# Shaping a nanobody against a Bacteroidota histidine kinase

The target, a Bacteroidota histidine kinase or one domain of it: MNKNGEIIIIEDDADDQFILEEAFEVLGYSNARRYFPDGEVALEYLHSTDKLPFLILSDINLPRLSGFELREKLNNDAELKLKCIPYLYFTTALNHKVVIDAYSTSAQGFFVKPNNFDELRDTLRVIMDYWTKCAAPNNF

The starting binder, a nanobody of 114 residues: DVQLQESGGGLVQAGGSLRLSCAASGSLFSMFGVGWWRQAPGKEREFVARISALGRIKLADSVKGRFTISIDSAENTLALQMNRLKPEDTAVYYCFARNFRHYWGQGTQVTVSS

In silico complex, binder last:
């Protein structure tokens, strides 16, 4: 539906943001990337923007507002909840409890940051291709 | 895990040149970035040069025009060509590679005499 919308990326490390942007450049999707260093800044943007993002890709371990806390705020916000923006975790934090907590809060995916560039590119391609083909709610 | 080993350090007179090399146990081309940092006595480690995953080169202002960074894909080695060396270039030089983790070599001493 909103297949050309922005990709919201919440990642506190500027070098990791640079790496992600290089991977998206190689993939060639037309979607603009918008990077935020923490969940509070991302939340402010989501409240103020008149654009409808394509998806949100969030780390869990973030300053001020964690990826889990941001997801919870989005779910409890009547206006933002109706936008039905896919929320995916992309993180180094992996254990059984973290995965269970992610899916218990209705995450649309939980992906571990890969250790090589080819796997990073391929993981992002899978995410993009899935949501590009997915039937998403019409609410923009 | 990636293991990194530097070579090519040594003593050189000001105005001279050195070429540092870094051998890696894993593919440097699978990394998100590879480069060089240095640490002078009593100072913090500082950035020198790097090559990104897409081959984009960044050099510290202090070495621009004097240092060149490259990867030899056939040898799986990272190189730093250092020309017009100055006494302030004296430091331990560390090879660096990263994915979402950081990997460091043990360092090689470069000493530039006046």
């Amino acid at each position: 539906m909103n297949k050309n919308g922005e990709i919201i990326i919440i990642e506190d490390d500027a070098d990791d943001q640079f790496i992600l942007e290089e991977a998206f450049e190689v993939l060639g999707y037309s979607n603009a990337r918008r990077y935020f260093p923490d969940g509070e800044v991302a939340l402010e943007y989501l409240h103020s923007t008149d654009k409808l993002p394509f998806l949100i890709l969030s780390d869990i371990n973030l300053p001020r507002l964690s990826g889990f806390e941001l997801r919870e705020k989005l779910n409890n916000d009547a206006e933002l909840k109706l936008k039905c923006i896919p929320y995916l975790y992309f993180t180094t934090a992996l254990n059984h409890k973290v995965v269970i907590d992610a899916y218990s809060t209705s995450a649309q995916g939980f992906f571990v940051k890969p250790n090589n560039f080819d796997e990073l590119r391929d993981t992002l391609r899978v995410i993009m291709d899935y949501w590009t083909k997915c039937a998403a709610p019409n609410n923009f | 895990d990636v293991q990194l080993q530097e070579s090519g350090g040594g003593l050189v007179q000001a105005g001279g040149s050195l070429r540092l090399s870094c051998a890696a146990s894993g593919s440097l081309f699978s990394m998100f970035g590879v480069g060089w940092w240095r640490q002078a006595p009593g100072k913090e480690r500082e950035f020198v040069a790097r090559i990104s995953a897409l081959g984009r080169i960044k050099l510290a202002d202090s070495v621009k025009g004097r240092f060149t960074i490259s990867i030899d894909s056939a040898e799986n080695t990272l190189a730093l060509q250092m020309n017009r060396l100055k006494p302030e270039d004296t430091a331990v030089y560390y090879c660096f590679a990263r994915n979402f983790r950081h990997y460091w070599g043990q360092g090689t001493q470069v000493t530039v005499s006046s």

The target site combines a helical stretch, where acidic Asp15, Asp16, Glu22 and Glu25 flank hydrophobic Phe18 and Ile19, with a loop running from Lys113 into another helix at Phe117. The nanobody meets it with its binding loops, CDR1, CDR2 and CDR3. Numbering is sequential along each chain and follows no antibody scheme.

All structures and binding effects here are computed, not measured. Each candidate is made from the best design so far, the parent, and replaces it only by improving on it.

## Do arginine 56 to proline and phenylalanine 100 to serine weaken the interaction?

Yes, predicted binding is far weaker, and no reliable pose emerges. In the parent, Arg56 in CDR2 forms salt bridges with target Glu22 and Glu25, while Phe100 in CDR3 nestles among target Asp16, Phe90, Lys113, Pro114 and Leu120. Losing either the charge or the ring could be responsible.

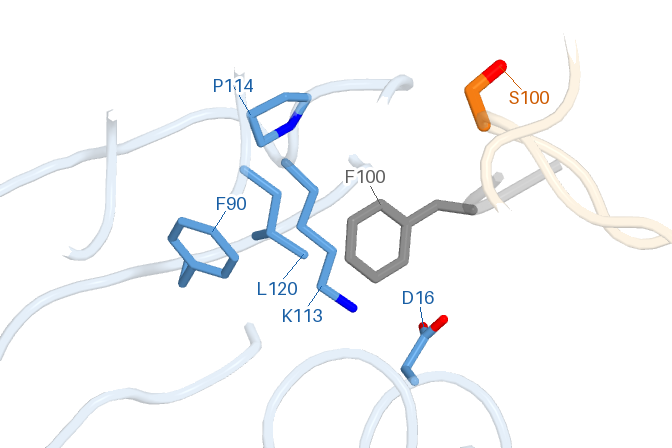
Phenylalanine 100 to serine near target Phe90 and Leu120, with the old side chain gray, the new orange and target residues blue. Only one of the repeated predictions is pictured each time, with dashes for its possible hydrogen bonds; the text follows the consensus of the predictions, so the two can differ.

## Does serine 30 to asparagine raise, lower or preserve binding?

It preserves predicted binding. This CDR1 residue keeps its backbone hydrogen bond to target Phe117 and adds hydrogen bonds to Asn116 and Asp118. These may barely repay the cost of displacing water.

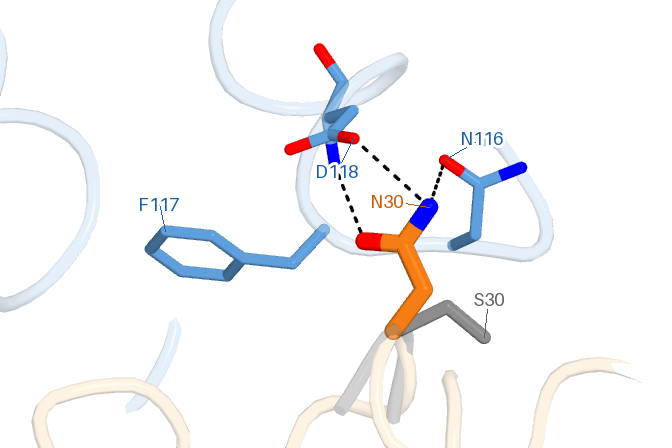
Serine 30 to asparagine beside target Asn116, Phe117 and Asp118.

## Is it true that serine 52 to arginine strengthens binding?

No, modelled binding gets far weaker. Arginine still touches target Phe18, but the hydrogen bonds to Glu22 from binder Ser52 and the Ala53 backbone disappear. This part of CDR2 probably needs a small side chain to sit close to the helix.

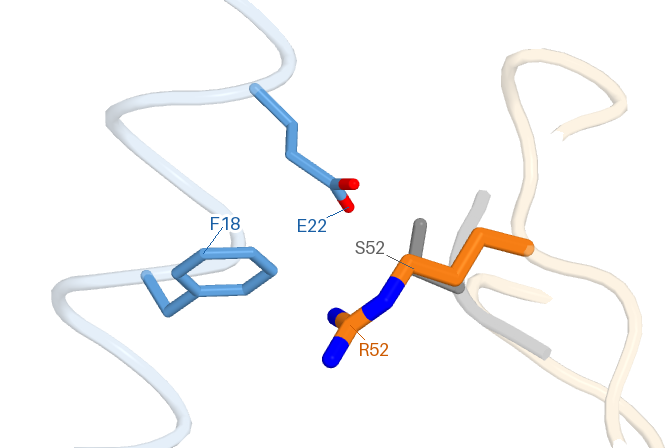
Serine 52 to arginine beside target Phe18 and Glu22.

## Do phenylalanine 32 to leucine, serine 52 to asparagine and arginine 98 to valine weaken the interaction?

Yes, the prediction is far worse, with no dependable placement of the binder. The parent's Phe32 lies between target Ile19 and the Phe117 region, its Ser52 bonds to Glu22, and its Arg98 pairs with Asp15 and Asp16. No single substitution can be blamed.

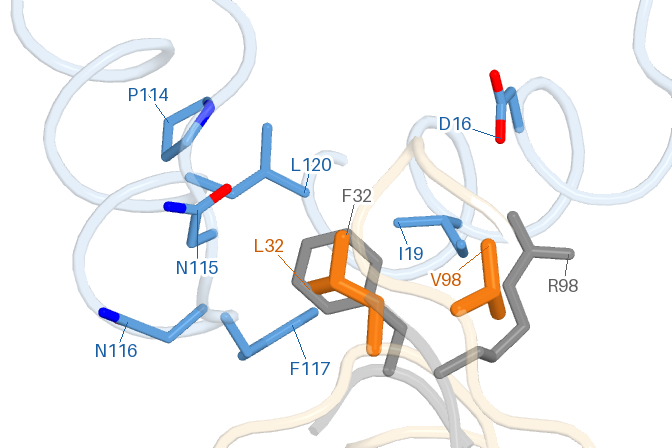
Phenylalanine 32 to leucine and arginine 98 to valine near target Asp16, Ile19 and Phe117.

## Does phenylalanine 32 to tyrosine raise, lower or preserve binding?

It preserves computed binding. The CDR1 ring still rests against target Ile19, Asn116, Phe117 and Leu120. It trades contact with Asn115 for a hydrogen bond to the target's Pro114 backbone, apparently an even exchange.

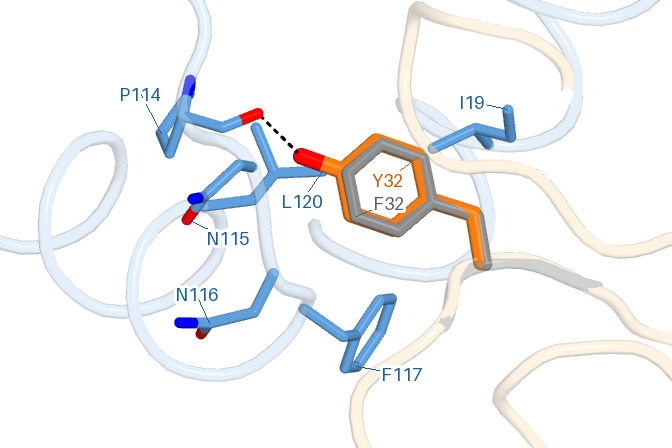
Phenylalanine 32 to tyrosine among target Ile19, Pro114 and Phe117.

## Is it true that serine 30 to aspartate strengthens binding?

No, predicted binding is essentially unchanged, although a negative charge now sits near target Asp118. The backbone bond to target Phe117 survives with serine, asparagine or aspartate, which may explain the tolerance.

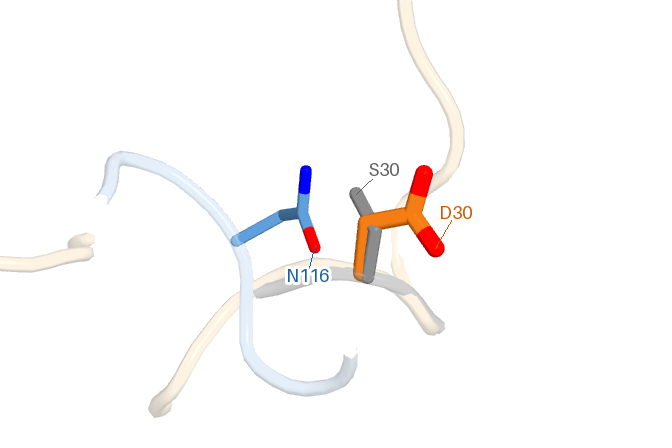
Serine 30 to aspartate beside target Asn116.

## Does leucine 54 to phenylalanine weaken the interaction?

Yes, expected binding falls sharply, and the binder finds no convincing pose. The parent's Leu54, in CDR2, fits against target Glu22, Val26 and Phe117, where a larger, rigid ring may lack room.

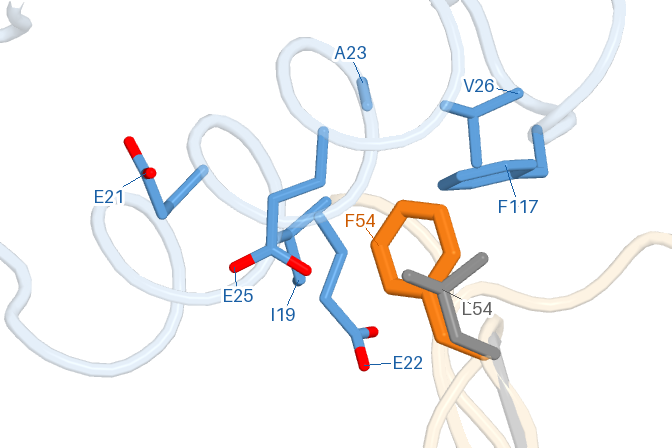
Leucine 54 to phenylalanine, laid onto the parent's pose, near target Glu22, Val26 and Phe117.

## Does histidine 102 to glycine raise, lower or preserve binding?

It preserves modelled binding. Neither residue at this CDR3 position makes lasting contact with the target. Binder Phe100 gains contact with target Ile19, but the starting design remains the parent.

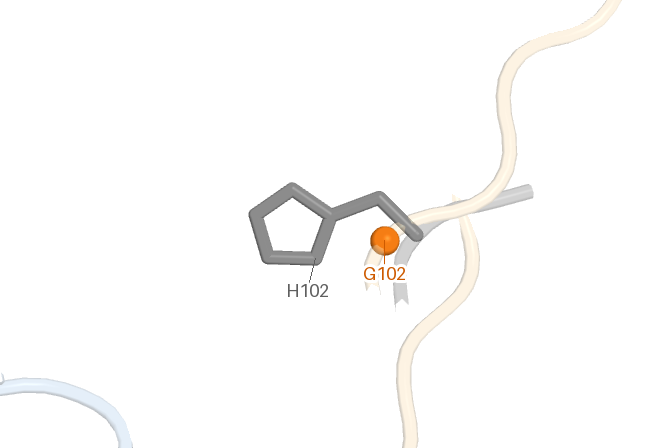
Histidine 102 to glycine, with no target residue close enough to draw.

## Is it true that serine 30 to asparagine, methionine 31 to leucine and asparagine 99 to threonine strengthen binding?

Yes, predicted binding improves, and this candidate becomes the parent. Asn30 adds hydrogen bonds to target Asp118 and contact with Asn116. Leu31, like methionine, only grazes target Phe117. Thr99 stays against target Asn115 but loses the hydrogen bond to its backbone. Since Asn30 alone makes no clear difference, the gain probably involves the other substitutions or the combination, though the contacts do not show how.

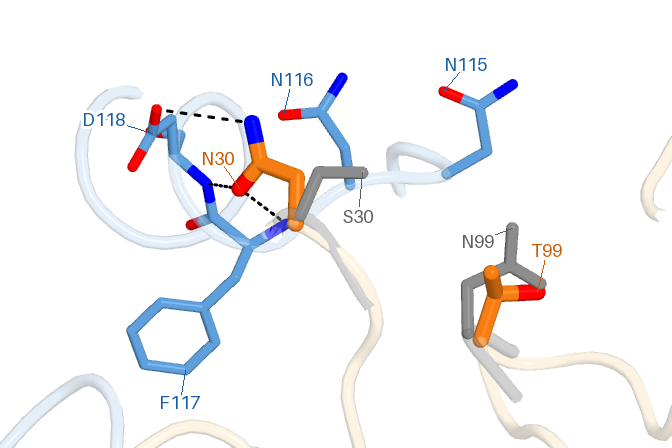
Serine 30 to asparagine and asparagine 99 to threonine along target Asn115 through Asp118.

## Do alanine 53 to serine and arginine 98 to phenylalanine weaken the interaction?

Yes, the computed interaction is much weaker. In CDR3, Phe98 touches target Ile19 but cannot replace the salt bridges to Asp15 and Asp16. In CDR2, Ser53 loses alanine's backbone hydrogen bond to target Glu22 and its close fit against Phe117. Either loss could matter.

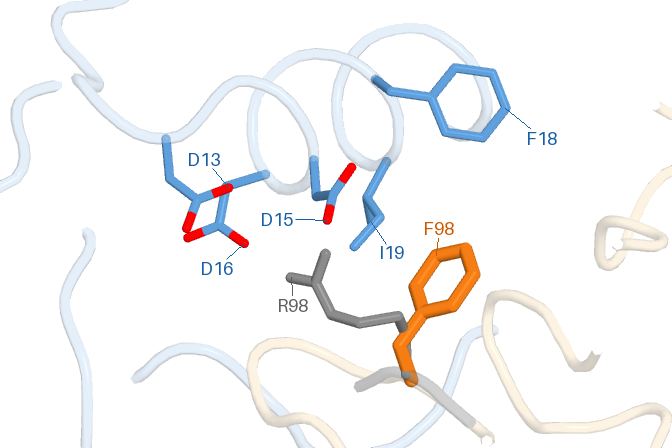
Arginine 98 to phenylalanine near target Asp15, Asp16 and Ile19.

## Does phenylalanine 32 to isoleucine raise, lower or preserve binding?

It lowers predicted binding. Isoleucine still meets target Ile19, Asn116 and Phe117 but no longer Asn115 or Leu120, and binder Asn30 loses a hydrogen bond to target Asp118. Branching next to the backbone may unsettle CDR1.

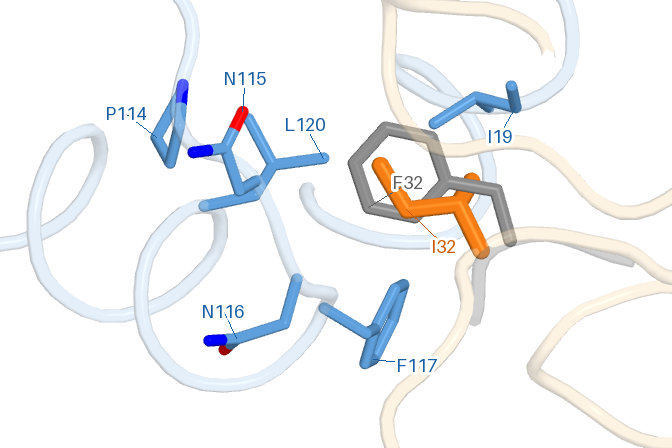
Phenylalanine 32 to isoleucine near target Ile19, Phe117 and Leu120.

## Is it true that glycine 33 to isoleucine and lysine 58 to asparagine strengthen binding?

Yes, modelled binding improves, and both are carried forward. Where glycine makes no stable contact, Ile33 in CDR1 lies against target Asp15, Phe18 and Ile19. Binder Arg50 also gains a salt bridge to target Asp15, though Leu54 loses touch with target Phe117. Position 58 has no persistent contact before or after, so covering the hydrophobic patch is a plausible cause, but neither substitution is tested alone.

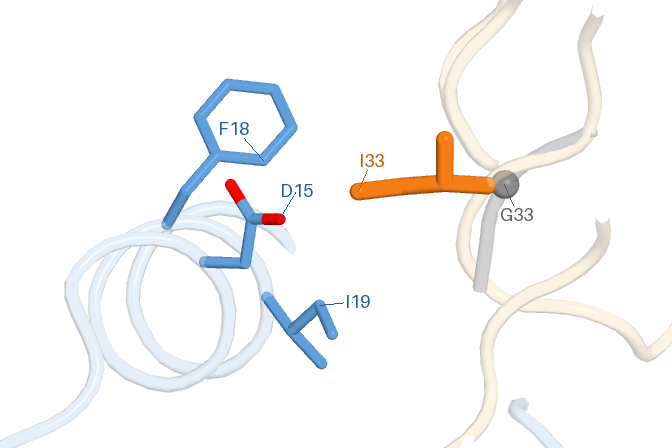
Glycine 33 to isoleucine beside target Asp15, Phe18 and Ile19.

## Does phenylalanine 100 to isoleucine weaken the interaction?

Yes, predicted binding drops steeply. The parent's ring occupies a pocket lined by target Asp16, Ile19, Leu20, Phe90, Lys113, Pro114 and Leu120, whereas isoleucine retains only Lys113. Filling this pocket seems to take reach and a flat shape as well as hydrophobicity.

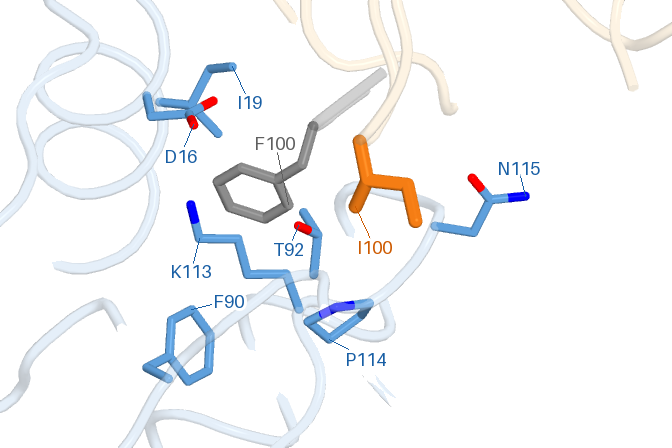
Phenylalanine 100 to isoleucine near target Ile19, Phe90 and Lys113.

## Does phenylalanine 32 to alanine raise, lower or preserve binding?

It raises computed binding, giving a new parent. Alanine keeps contact with target Ile19 but gives up Asn115, Asn116, Phe117 and Leu120. Meanwhile, binder Leu54, Arg98 and Thr99 gain contacts with target Glu25, Ile19 and Asn116, respectively.

With Ile33 next door, a small residue may let the loops settle better. That remains tentative, because isoleucine at position 32 does worse than phenylalanine, although in a parent that still has Gly33.

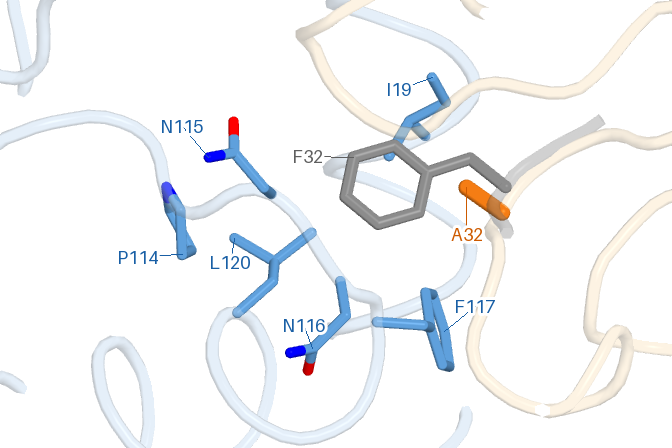
Phenylalanine 32 to alanine near target Ile19, Phe117 and Leu120.

## Is it true that arginine 98 to serine strengthens binding?

No, expected binding gets weaker. Serine forfeits the salt bridges to target Asp15 and Asp16 and scarcely reaches Ile19. Made alone, this substitution suggests that the acidic patch favors a long, positively charged partner.

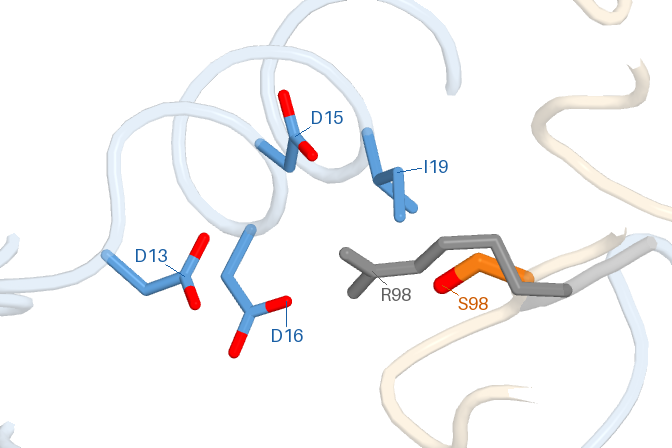
Arginine 98 to serine near target Asp15, Asp16 and Ile19.

## Do leucine 31 to arginine and leucine 54 to glycine weaken the interaction?

Yes, the modelled interaction is far weaker. Arg31 gains a hydrogen bond to the target's Asn115 backbone. Gly54 keeps its backbone bond to target Glu22 but loses leucine's close fit against Glu22, Glu25 and Val26, and binder Ala53 loses its own bond to Glu22. A looser CDR2 is a likely cause, though Arg31 may contribute.

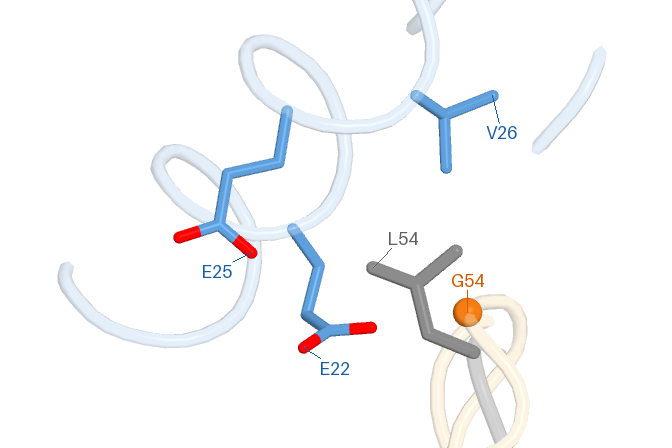
Leucine 54 to glycine beside target Glu22, Glu25 and Val26.

## Do alanine 32 to tryptophan, threonine 99 to tyrosine and phenylalanine 100 to leucine raise, lower or preserve binding?

They greatly lower predicted binding, leaving no trustworthy pose. Large rings replace small residues that face target Ile19, Asn115 and Asn116, while the pocket by Phe90 loses its aromatic occupant. Crowding and poor filling are both possible, and cannot be separated here.

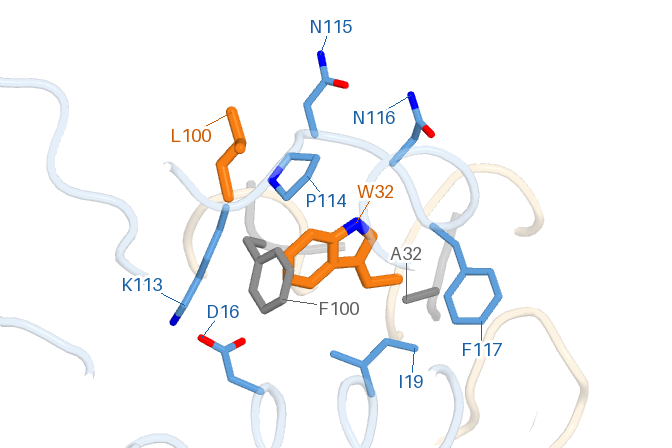
Phenylalanine 100 to leucine and alanine 32 to tryptophan near target Ile19, Lys113 and Phe117.

## Which design comes out best?

The candidate that introduces Ala32 does, with predicted binding far better than the starting design's. It also carries the earlier substitutions to Asn30, Leu31, Ile33, Asn58 and Thr99, and its interface is modelled with confidence.

Its sequence: DVQLQESGGGLVQAGGSLRLSCAASGSLFNLAIVGWWRQAPGKEREFVARISALGRINLADSVKGRFTISIDSAENTLALQMNRLKPEDTAVYYCFARTFRHYWGQGTQVTVSS

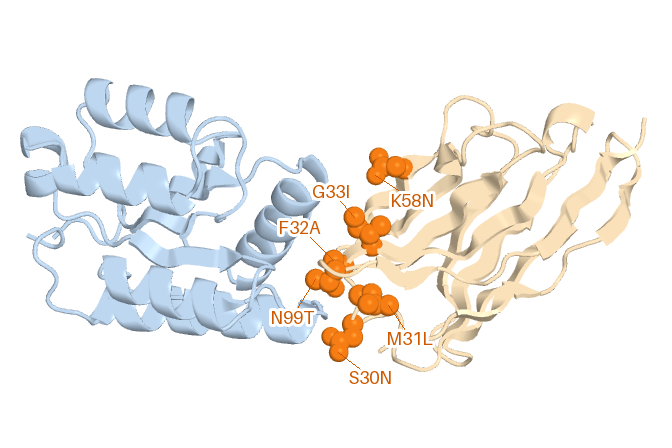
The whole final complex, with the target pale blue, the binder pale orange and side chains that differ from the start as orange spheres.

## What does this target want from a binder?

The predictions favor an aromatic Phe100 in the pocket around target Phe90 and Leu120. They also favor positive charges facing the acidic helix: binder Arg98 at Asp15 and Asp16 and, on less direct evidence, binder Arg50 at Asp15 and Arg56 at Glu22 and Glu25.

In CDR2, they favor small Ser52 and Ala53 hydrogen bonding to target Glu22, with a medium-sized hydrophobic Leu54 against Val26. In CDR1, the best arrangement puts Ile33 over target Phe18 and Ile19, a small Ala32 beside it, and the backbone of position 30 against target Phe117.

The substitutions to avoid are those that remove the ring at 100 or the charge at 98, or add bulk at 52 or 54. Extra hydrogen bonds from positions 30 and 32 bring no clear predicted gain on their own.